Biochemist: The target is the crossover junction endodeoxyribonuclease RuvC.

Target sequence: MRLLGLDPGLRITGWGVIEVTGNRIGHVADGVVRSDDRLSLAARLAQLHGGIVAVLKAYEPVEAAVEETFVNRNPASTLKLGQARGAVMLAPALAGLVVAEYQPSVVKKAVVGTGGAAKDQVGMMIRTLLPGATLETADAADALAIAICHAHYRAGALSLALARAGGGR

Starting binder sequence: MLTLSAELQDEDGNWVELNVALDGDVIAVSGVEEEHALEFYPLAQISVTIFNALRDRNPELKEFVYPSEFGGRPLRFTVTFEEQ

This is the structural model for those sequences.
Amino acid sequence: MRLLGLDPGLRITGWGVIEVTGNRIGHVADGVVRSDDRLSLAARLAQLHGGIVAVLKAYEPVEAAVEETFVNRNPASTLKLGQARGAVMLAPALAGLVVAEYQPSVVKKAVVGTGGAAKDQVGMMIRTLLPGATLETADAADALAIAICHAHYRAGALSLALARAGGGR
Amino acid sequence: MLTLSAELQDEDGNWVELNVALDGDVIAVSGVEEEHALEFYPLAQISVTIFNALRDRNPELKEFVYPSEFGGRPLRFTVTFEEQ
């Protein structure tokens, strides 16, 4: 099965697609979607969304995952990141895919074995786990890490999502 | 043949074996609450995935220990390869 990882950003959004077979993972593709910072916010969000739609058509993943974001940074940049994240997540959601969310520490732990690992340790482990990865940018590497995390947590994440939906508040 | 074991450190620092095993390609977790099993399954799977990737590069590697934690207590998974 193919899984999509997404690392949203207004200027650059990373994406990565992996193949999962039993306890083995393989690289399918990775890259980035860029927006033109001279355009309006709405036009930039359309560029990000359209780029992810193209990825979905090209590689046909069956589930998607994204890293959770924080509000503890600059409020204005946090808002724009949230808007970018929304545009990016909407593409797989409209295609009928489950879109799972993971904490940054959980993503790092899934790749390198600890949540406190440095960013360069993540990149080295991605090259080990996915020998075919091009890793054009750190954003693409982060997106592949999110996909790997989802490969390991997807059964539990789906179970929790169904329980919360059924439980309601 | 791959084998998997897991251990959780108790309050006295002793390692206590958990009911975690690998049966073929299937990870089995038993004798624990469902919520704990949901936390142990992905960690066991990560351990096996990393070991497989490391062995692809170095077939002589026979053992890998994946350190983690549960409730602030040290947890570890051991993956071992043994030839028949």
């Amino acid at each position: 099965m193919r899984l999509l990882g997404l690392d949203p950003g207004l200027r650059i959004t990373g994406w990565g697609v992996i193949e999962v077979t039993g306890n083995r993972i393989g690289h399918v593709a990775d890259g980035v979607v860029r927006s033109d910072d001279r355009l309006s916010l709405a036009a930039r969000l359309a560029q990000l969304h359209g780029g992810i739609v193209a990825v979905l058509k090209a590689y046909e993943p069956v589930e998607a995952a994204v890293e959770e974001t924080f509000v503890n940074r600059n409020p204005a940049s946090t808002l724009k990141l949230g808007q970018a994240r929304g545009a990016v997540m909407l593409a797989p959601a409209l295609a009928g895919l489950v879109v799972a969310e993971y904490q940054p520490s959980v993503v790092k732990k899934a790749v390198v074995g600890t949540g406190g690992a440095a960013k360069d340790q993540v990149g080295m482990m991605i090259r080990t786990l996915l020998p075919g990865a091009t890793l054009e940018t750190a954003d693409a590497a982060d997106a592949l890490a999110i996909a790997i995390c989802h490969a390991h947590y997807r059964a539990g994440a789906l179970s929790l999502a169904l329980a919360r939906a059924g439980g309601g508040r | 043949m791959l084998t998997l074991s897991a251990e959780l450190q108790d309050e006295d620092g002793n390692w206590v074996e958990l009911n975690v095993a690998l049966d073929g390609d299937v990870i089995a977790v038993s004798g624990v609450e469902e919520e704990h099993a949901l936390e142990f399954y992905p960690l066991a799977q990560i351990s096996v995935t990393i070991f497989n990737a490391l062995r692809d590069r170095n077939p002589e590697l026979k053992e890998f220990v994946y350190p983690s934690e549960f409730g602030g207590r040290p947890l570890r998974f051991t993956v071992t390869f043994e030839e028949q």

Structural biologist: Every structure and binding effect we discuss is a computational prediction, not a measurement.

Biochemist: Tell me whether replacing N with L at position 52 of the binder affects binding.

Structural biologist: It doesn't appear to, in the predictions. N52, on the binder's first helix, rests against target R24, and leucine also reaches N23. New contacts appear elsewhere, but binder T49 loses its hydrogen bond to the target's N23 backbone, so gains and losses may cancel. The starting design stays.

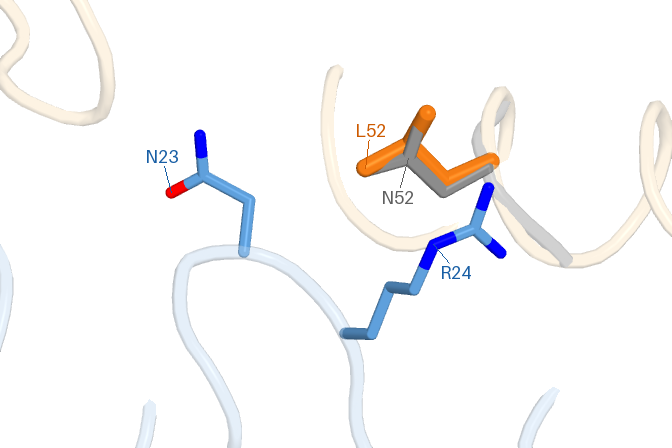
N to L at position 52 near target N23 and R24, with the old binder laid onto the new pose, the old side chain gray, the new orange and target residues blue. Here and below, any dashes link polar atoms that lie close in one sampled model; a bond that most other predictions lack is treated as absent in the text.

Biochemist: Could P to D at position 42, with N to S at position 52, give a tighter hold?

Structural biologist: No, a far looser predicted hold, with no reliable pose. P42 lies against target H152 and Y153, where burying a charge may be costly, and serine offers target R24 less surface. Either replacement could be responsible.

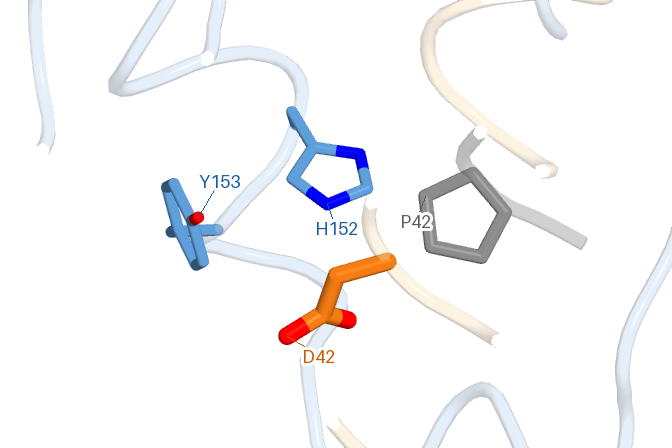
P to D at position 42, beside target H152 and Y153.

Biochemist: Is D to E at position 25 a gain-of-affinity replacement?

Structural biologist: No, it reduces predicted affinity. This loop residue hydrogen-bonds to target N23 through its backbone in both versions, so the contacts don't explain the loss.

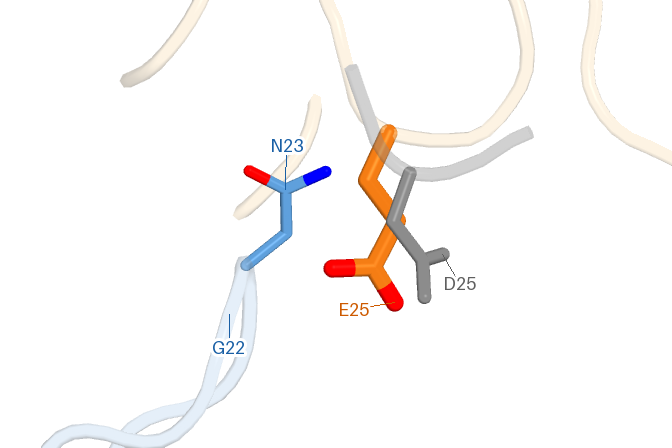
D to E at position 25, beside target G22 and N23.

Biochemist: Does T to H at position 49 make the binder stick better?

Structural biologist: No, predicted binding is worse, and the pose becomes uncertain. T49 fits against target I25 and H152 and hydrogen-bonds to the N23 backbone. A histidine ring is probably too bulky there.

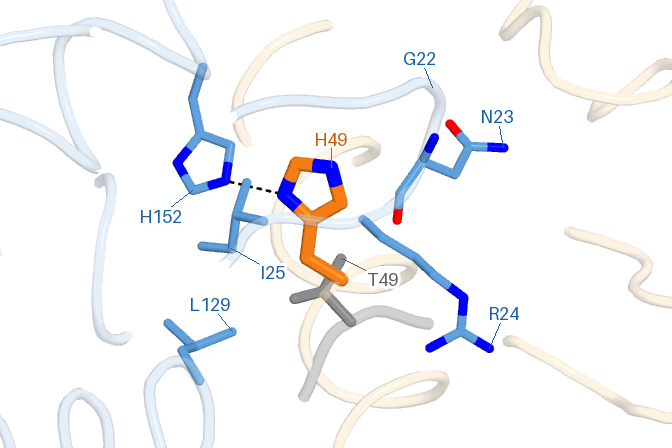
T to H at position 49, with target N23, I25 and H152 among its neighbors.

Biochemist: True or false: with Y to E at position 66, the binder no longer binds as well.

Structural biologist: False; it is predicted to bind about as well. On the binder's fifth strand, Y66 touches target G113 and hydrogen-bonds to the K109 backbone. Glutamate keeps G113 and bonds to T114 instead, apparently an even trade. The starting design remains the best so far.

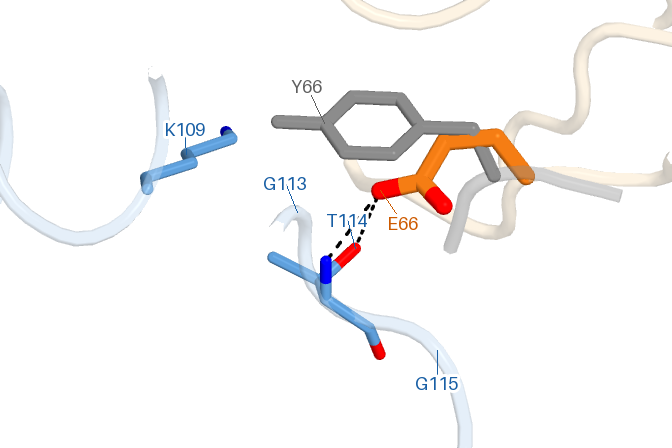
Y to E at position 66, near target K109, G113 and T114.

Biochemist: Is the variant with I to A at position 46 worth synthesizing for tighter binding?

Structural biologist: Likely yes; predicted binding improves. Isoleucine touches target A110 and H152, and alanine only H152. Elsewhere, binder D25 and T49 lose hydrogen bonds to target N23, while binder E34 gains a salt bridge to R164 and A37 meets L160. A smaller side chain may let the helix settle more favorably. This becomes the best design so far.

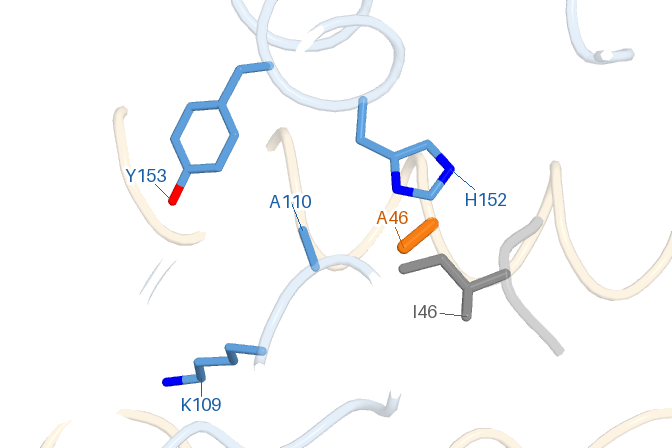
I to A at position 46, near target A110 and H152.

Biochemist: Tell me whether E to Y at position 34 affects binding.

Structural biologist: Predicted binding barely changes. This loop residue gives up its salt bridge to target R164 but lies against both R164 and L160, so aromatic packing may make up for the lost charge pair. E34 stays.

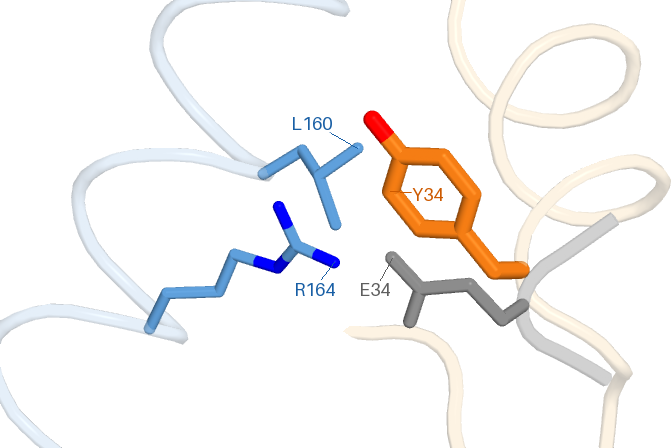
E to Y at position 34, beside target L160 and R164.

Biochemist: Could A to Y at position 53 tighten the hold?

Structural biologist: No, the predicted hold is far looser, and no dependable pose emerges. A53 points from the helix onto target L129, which presumably leaves room for a methyl group but not a ring.

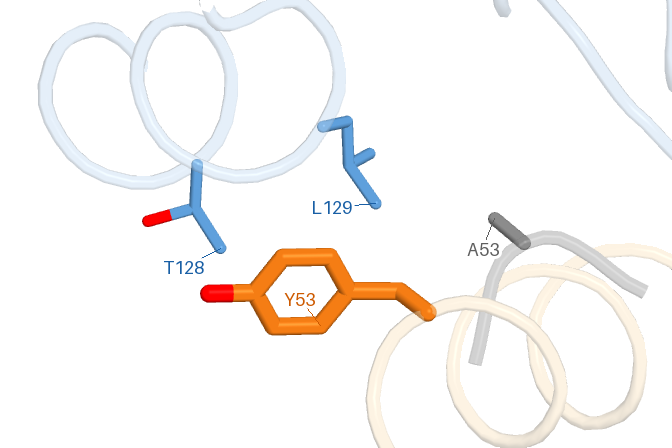
A to Y at position 53, beside target T128 and L129.

Biochemist: Do N to W at position 52 and Y to F at position 66 together give a gain in affinity?

Structural biologist: Yes, predicted affinity improves. In the best design so far, both old residues hydrogen-bond to the target's backbone, at N23 and G113 respectively. Those bonds go, but W52 lies across target N23 and R24, and F66 covers V112 as well as G113. Broader nonpolar contact may explain the gain, though neither replacement can be credited alone. Both carry forward.

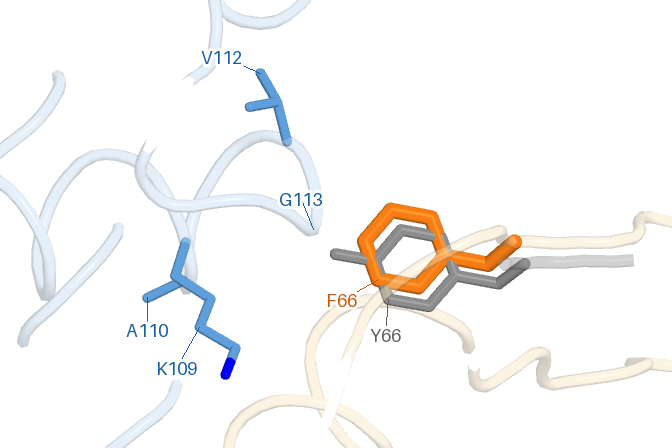
Y to F at position 66, near target V112 and G113.

Biochemist: Does P to A at position 42 make it stick better?

Structural biologist: Yes, it improves predicted binding. Alanine keeps the contact with target Y153 and drops H152. Nearby, binder L38 moves from target L160 to Y153 and A157, while binder A37 picks up L160. Alanine suits a helix better than proline does, which may help this stretch seat itself. This is now the best design so far.

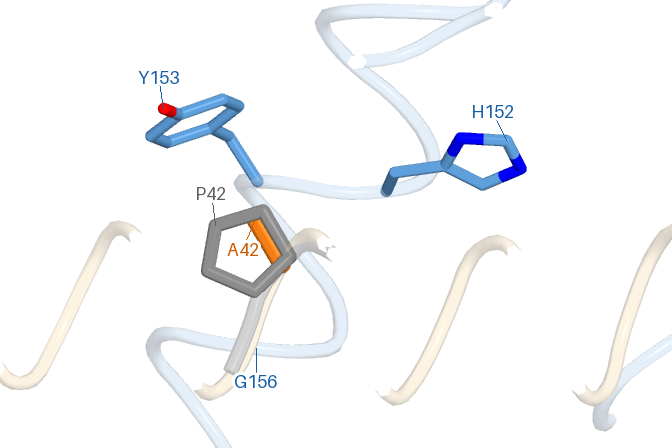
P to A at position 42, near target H152, Y153 and G156.

Biochemist: True or false: with V to T at position 48 and F to L at position 66, it binds less well.

Structural biologist: True, as modelled. T48 only grazes target N23, where valine made firm contact, and binder W52 loses N23 too. L66 keeps target G113 but not V112. Packing thins at both sites, and I can't say which matters more.

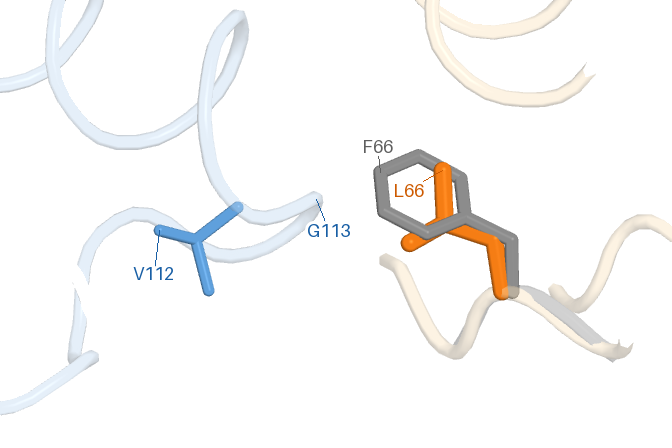
F to L at position 66, beside target V112 and G113.

Biochemist: Is the variant with E to P at position 34 and E to L at position 69 worth making?

Structural biologist: No, it is expected to bind far worse. P34 loses the salt bridge to target R164 and, unlike tyrosine, offers no lasting contact in return. E69 lies against target K109 and bonds to it through its backbone, whereas L69 merely brushes G113. Binder R57 also loses its bond to the target's R127 backbone. The two replacements' effects can't be separated.

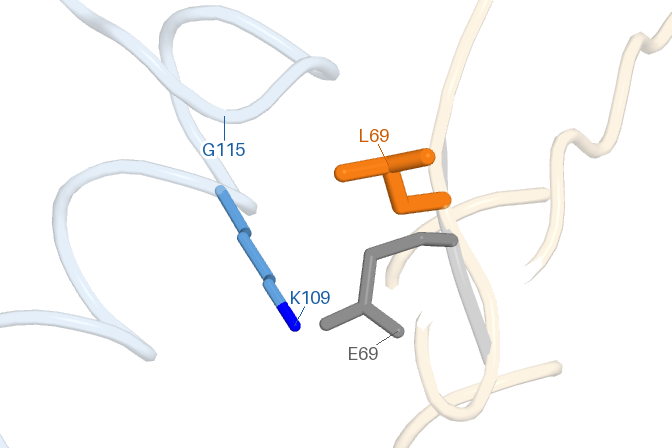
E to L at position 69, near target K109 and G115.

Biochemist: Tell me whether S to P at position 68 affects binding.

Structural biologist: It doesn't appear to, computationally. Proline still touches target G113 but loses serine's hydrogen bond to that backbone. Binder E69 shifts its bonding from target K109 to G113 and T114, which may compensate. S68 stays.

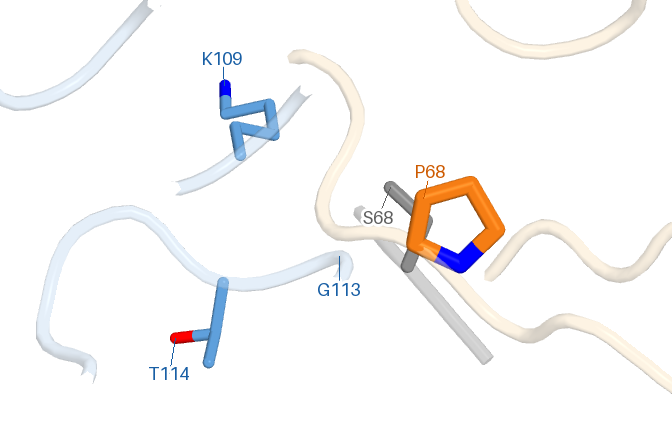
S to P at position 68, near target K109, G113 and T114.

Biochemist: Could E to W at position 39 give a tighter hold?

Structural biologist: No, a much looser one is predicted. Tryptophan touches target V106, K109 and Y153, but the salt bridge to K109 is gone, and binder D25 and A37 lose their contacts with N23 and L160. The ring's bulk may unseat the binder, on top of the lost charge.

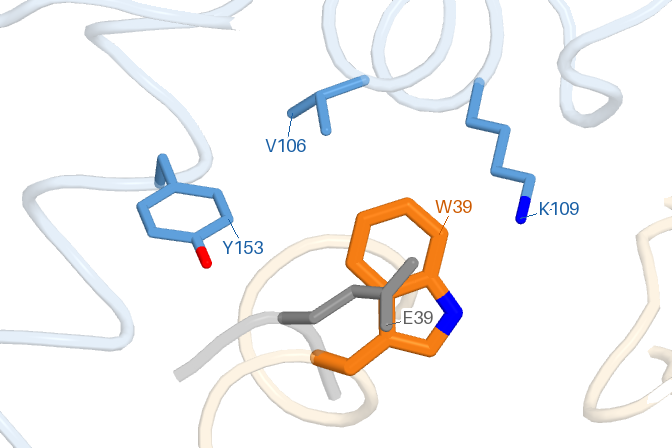
E to W at position 39, beside target V106, K109 and Y153.

Biochemist: Do A to F at position 37 and A to E at position 46 raise affinity?

Structural biologist: No, predicted affinity drops sharply, with no trustworthy pose. The alanines sit against target L160 and H152, respectively. Crowding at the first or a buried charge at the second could be the cause.

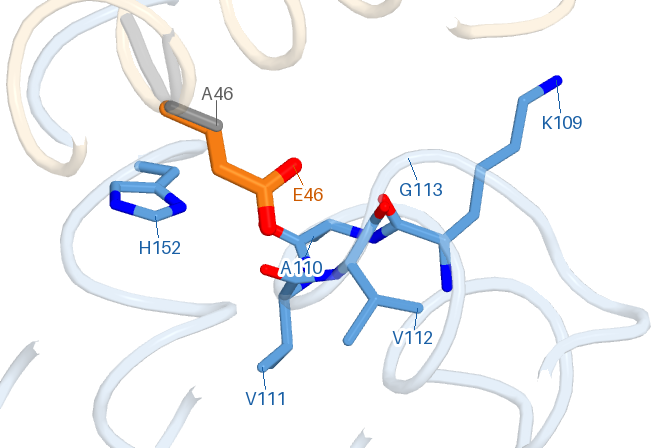
A to E at position 46 near target A110 and H152, with the variant laid onto the earlier design's pose.

Biochemist: Does Y to D at position 41, with A to R at position 42, make it stick better?

Structural biologist: No, modelled binding is far worse, and the binder finds no convincing placement. Y41 spreads over target G156, S159 and L160, and A42 meets Y153. The pair removes a ring and puts two charges against an uncharged patch, so both are suspects.

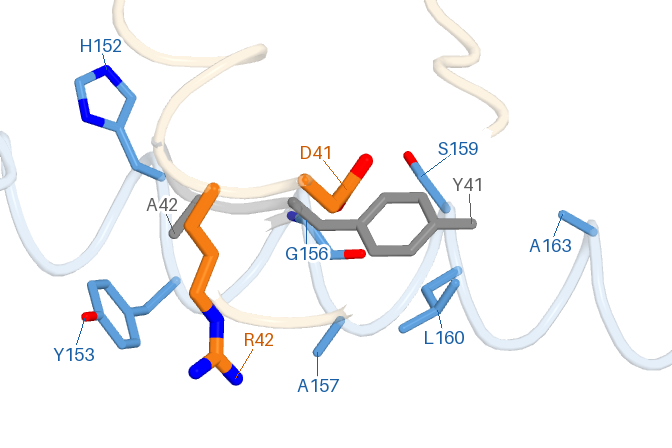
Y to D at position 41 and A to R at position 42, near target Y153, G156, S159 and L160.

Biochemist: True or false: with T to I at position 49, it no longer binds as well.

Structural biologist: True, predicted binding weakens. Isoleucine keeps target I25 and H152 and adds N23, but binder Q45 loses H152 and V26 loses S159. As with histidine, a side chain larger than threonine seems to fit poorly.

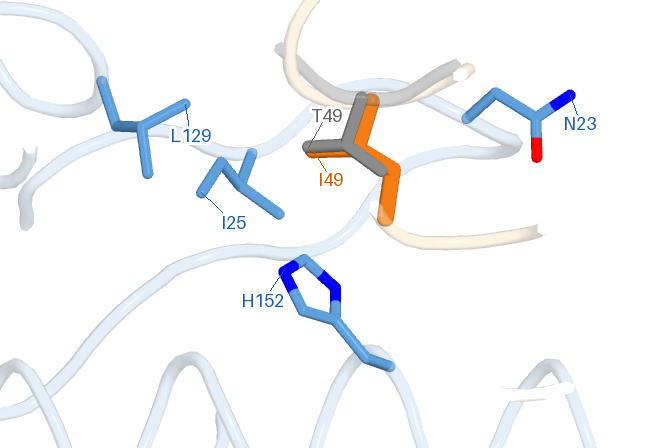
T to I at position 49, near target N23, I25, L129 and H152.

Biochemist: Which design is best overall?

Structural biologist: The one combining I to A at position 46, N to W at position 52, Y to F at position 66 and P to A at position 42. It is predicted to bind far better than the start, with a confidently modelled interface.

Final binder sequence: MLTLSAELQDEDGNWVELNVALDGDVIAVSGVEEEHALEFYALAQASVTIFWALRDRNPELKEFVFPSEFGGRPLRFTVTFEEQ

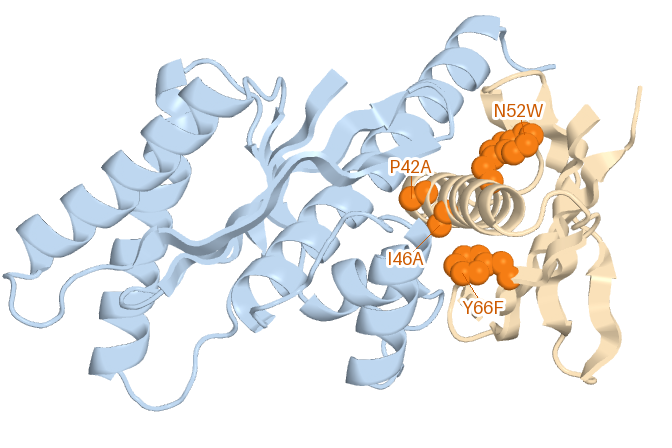
The final complex, with the target pale blue, the binder pale orange and side chains that differ from the start as orange spheres.

Biochemist: What does this target want from a binder?

Structural biologist: The predictions favor a close-fitting helix with small side chains facing the target: alanine at binder positions 42, 46 and 53, against target Y153, H152 and L129, and threonine at 49, against I25 and H152. Around these, the best design places aromatic rings: Y41 over target G156 to L160, W52 on N23 and R24, and F66 on V112 and G113, the last two supported only as a pair.

Glutamate is favored over tryptophan at binder position 39, opposite target K109. Binder E34 and D56 also form salt bridges, with target R164 and R24, although position 34 tolerates tyrosine. The strand at binder positions 66 and 68 accepts some exchange of contacts.

The predictions argue against extra bulk at 39, 49 and 53, and against lengthening D25. Charges at 41, 42 and 46 also look risky, though that evidence comes only from paired replacements. Above all, they favor fit over added contact: a larger side chain can touch more of the target while its neighbors lose their grip.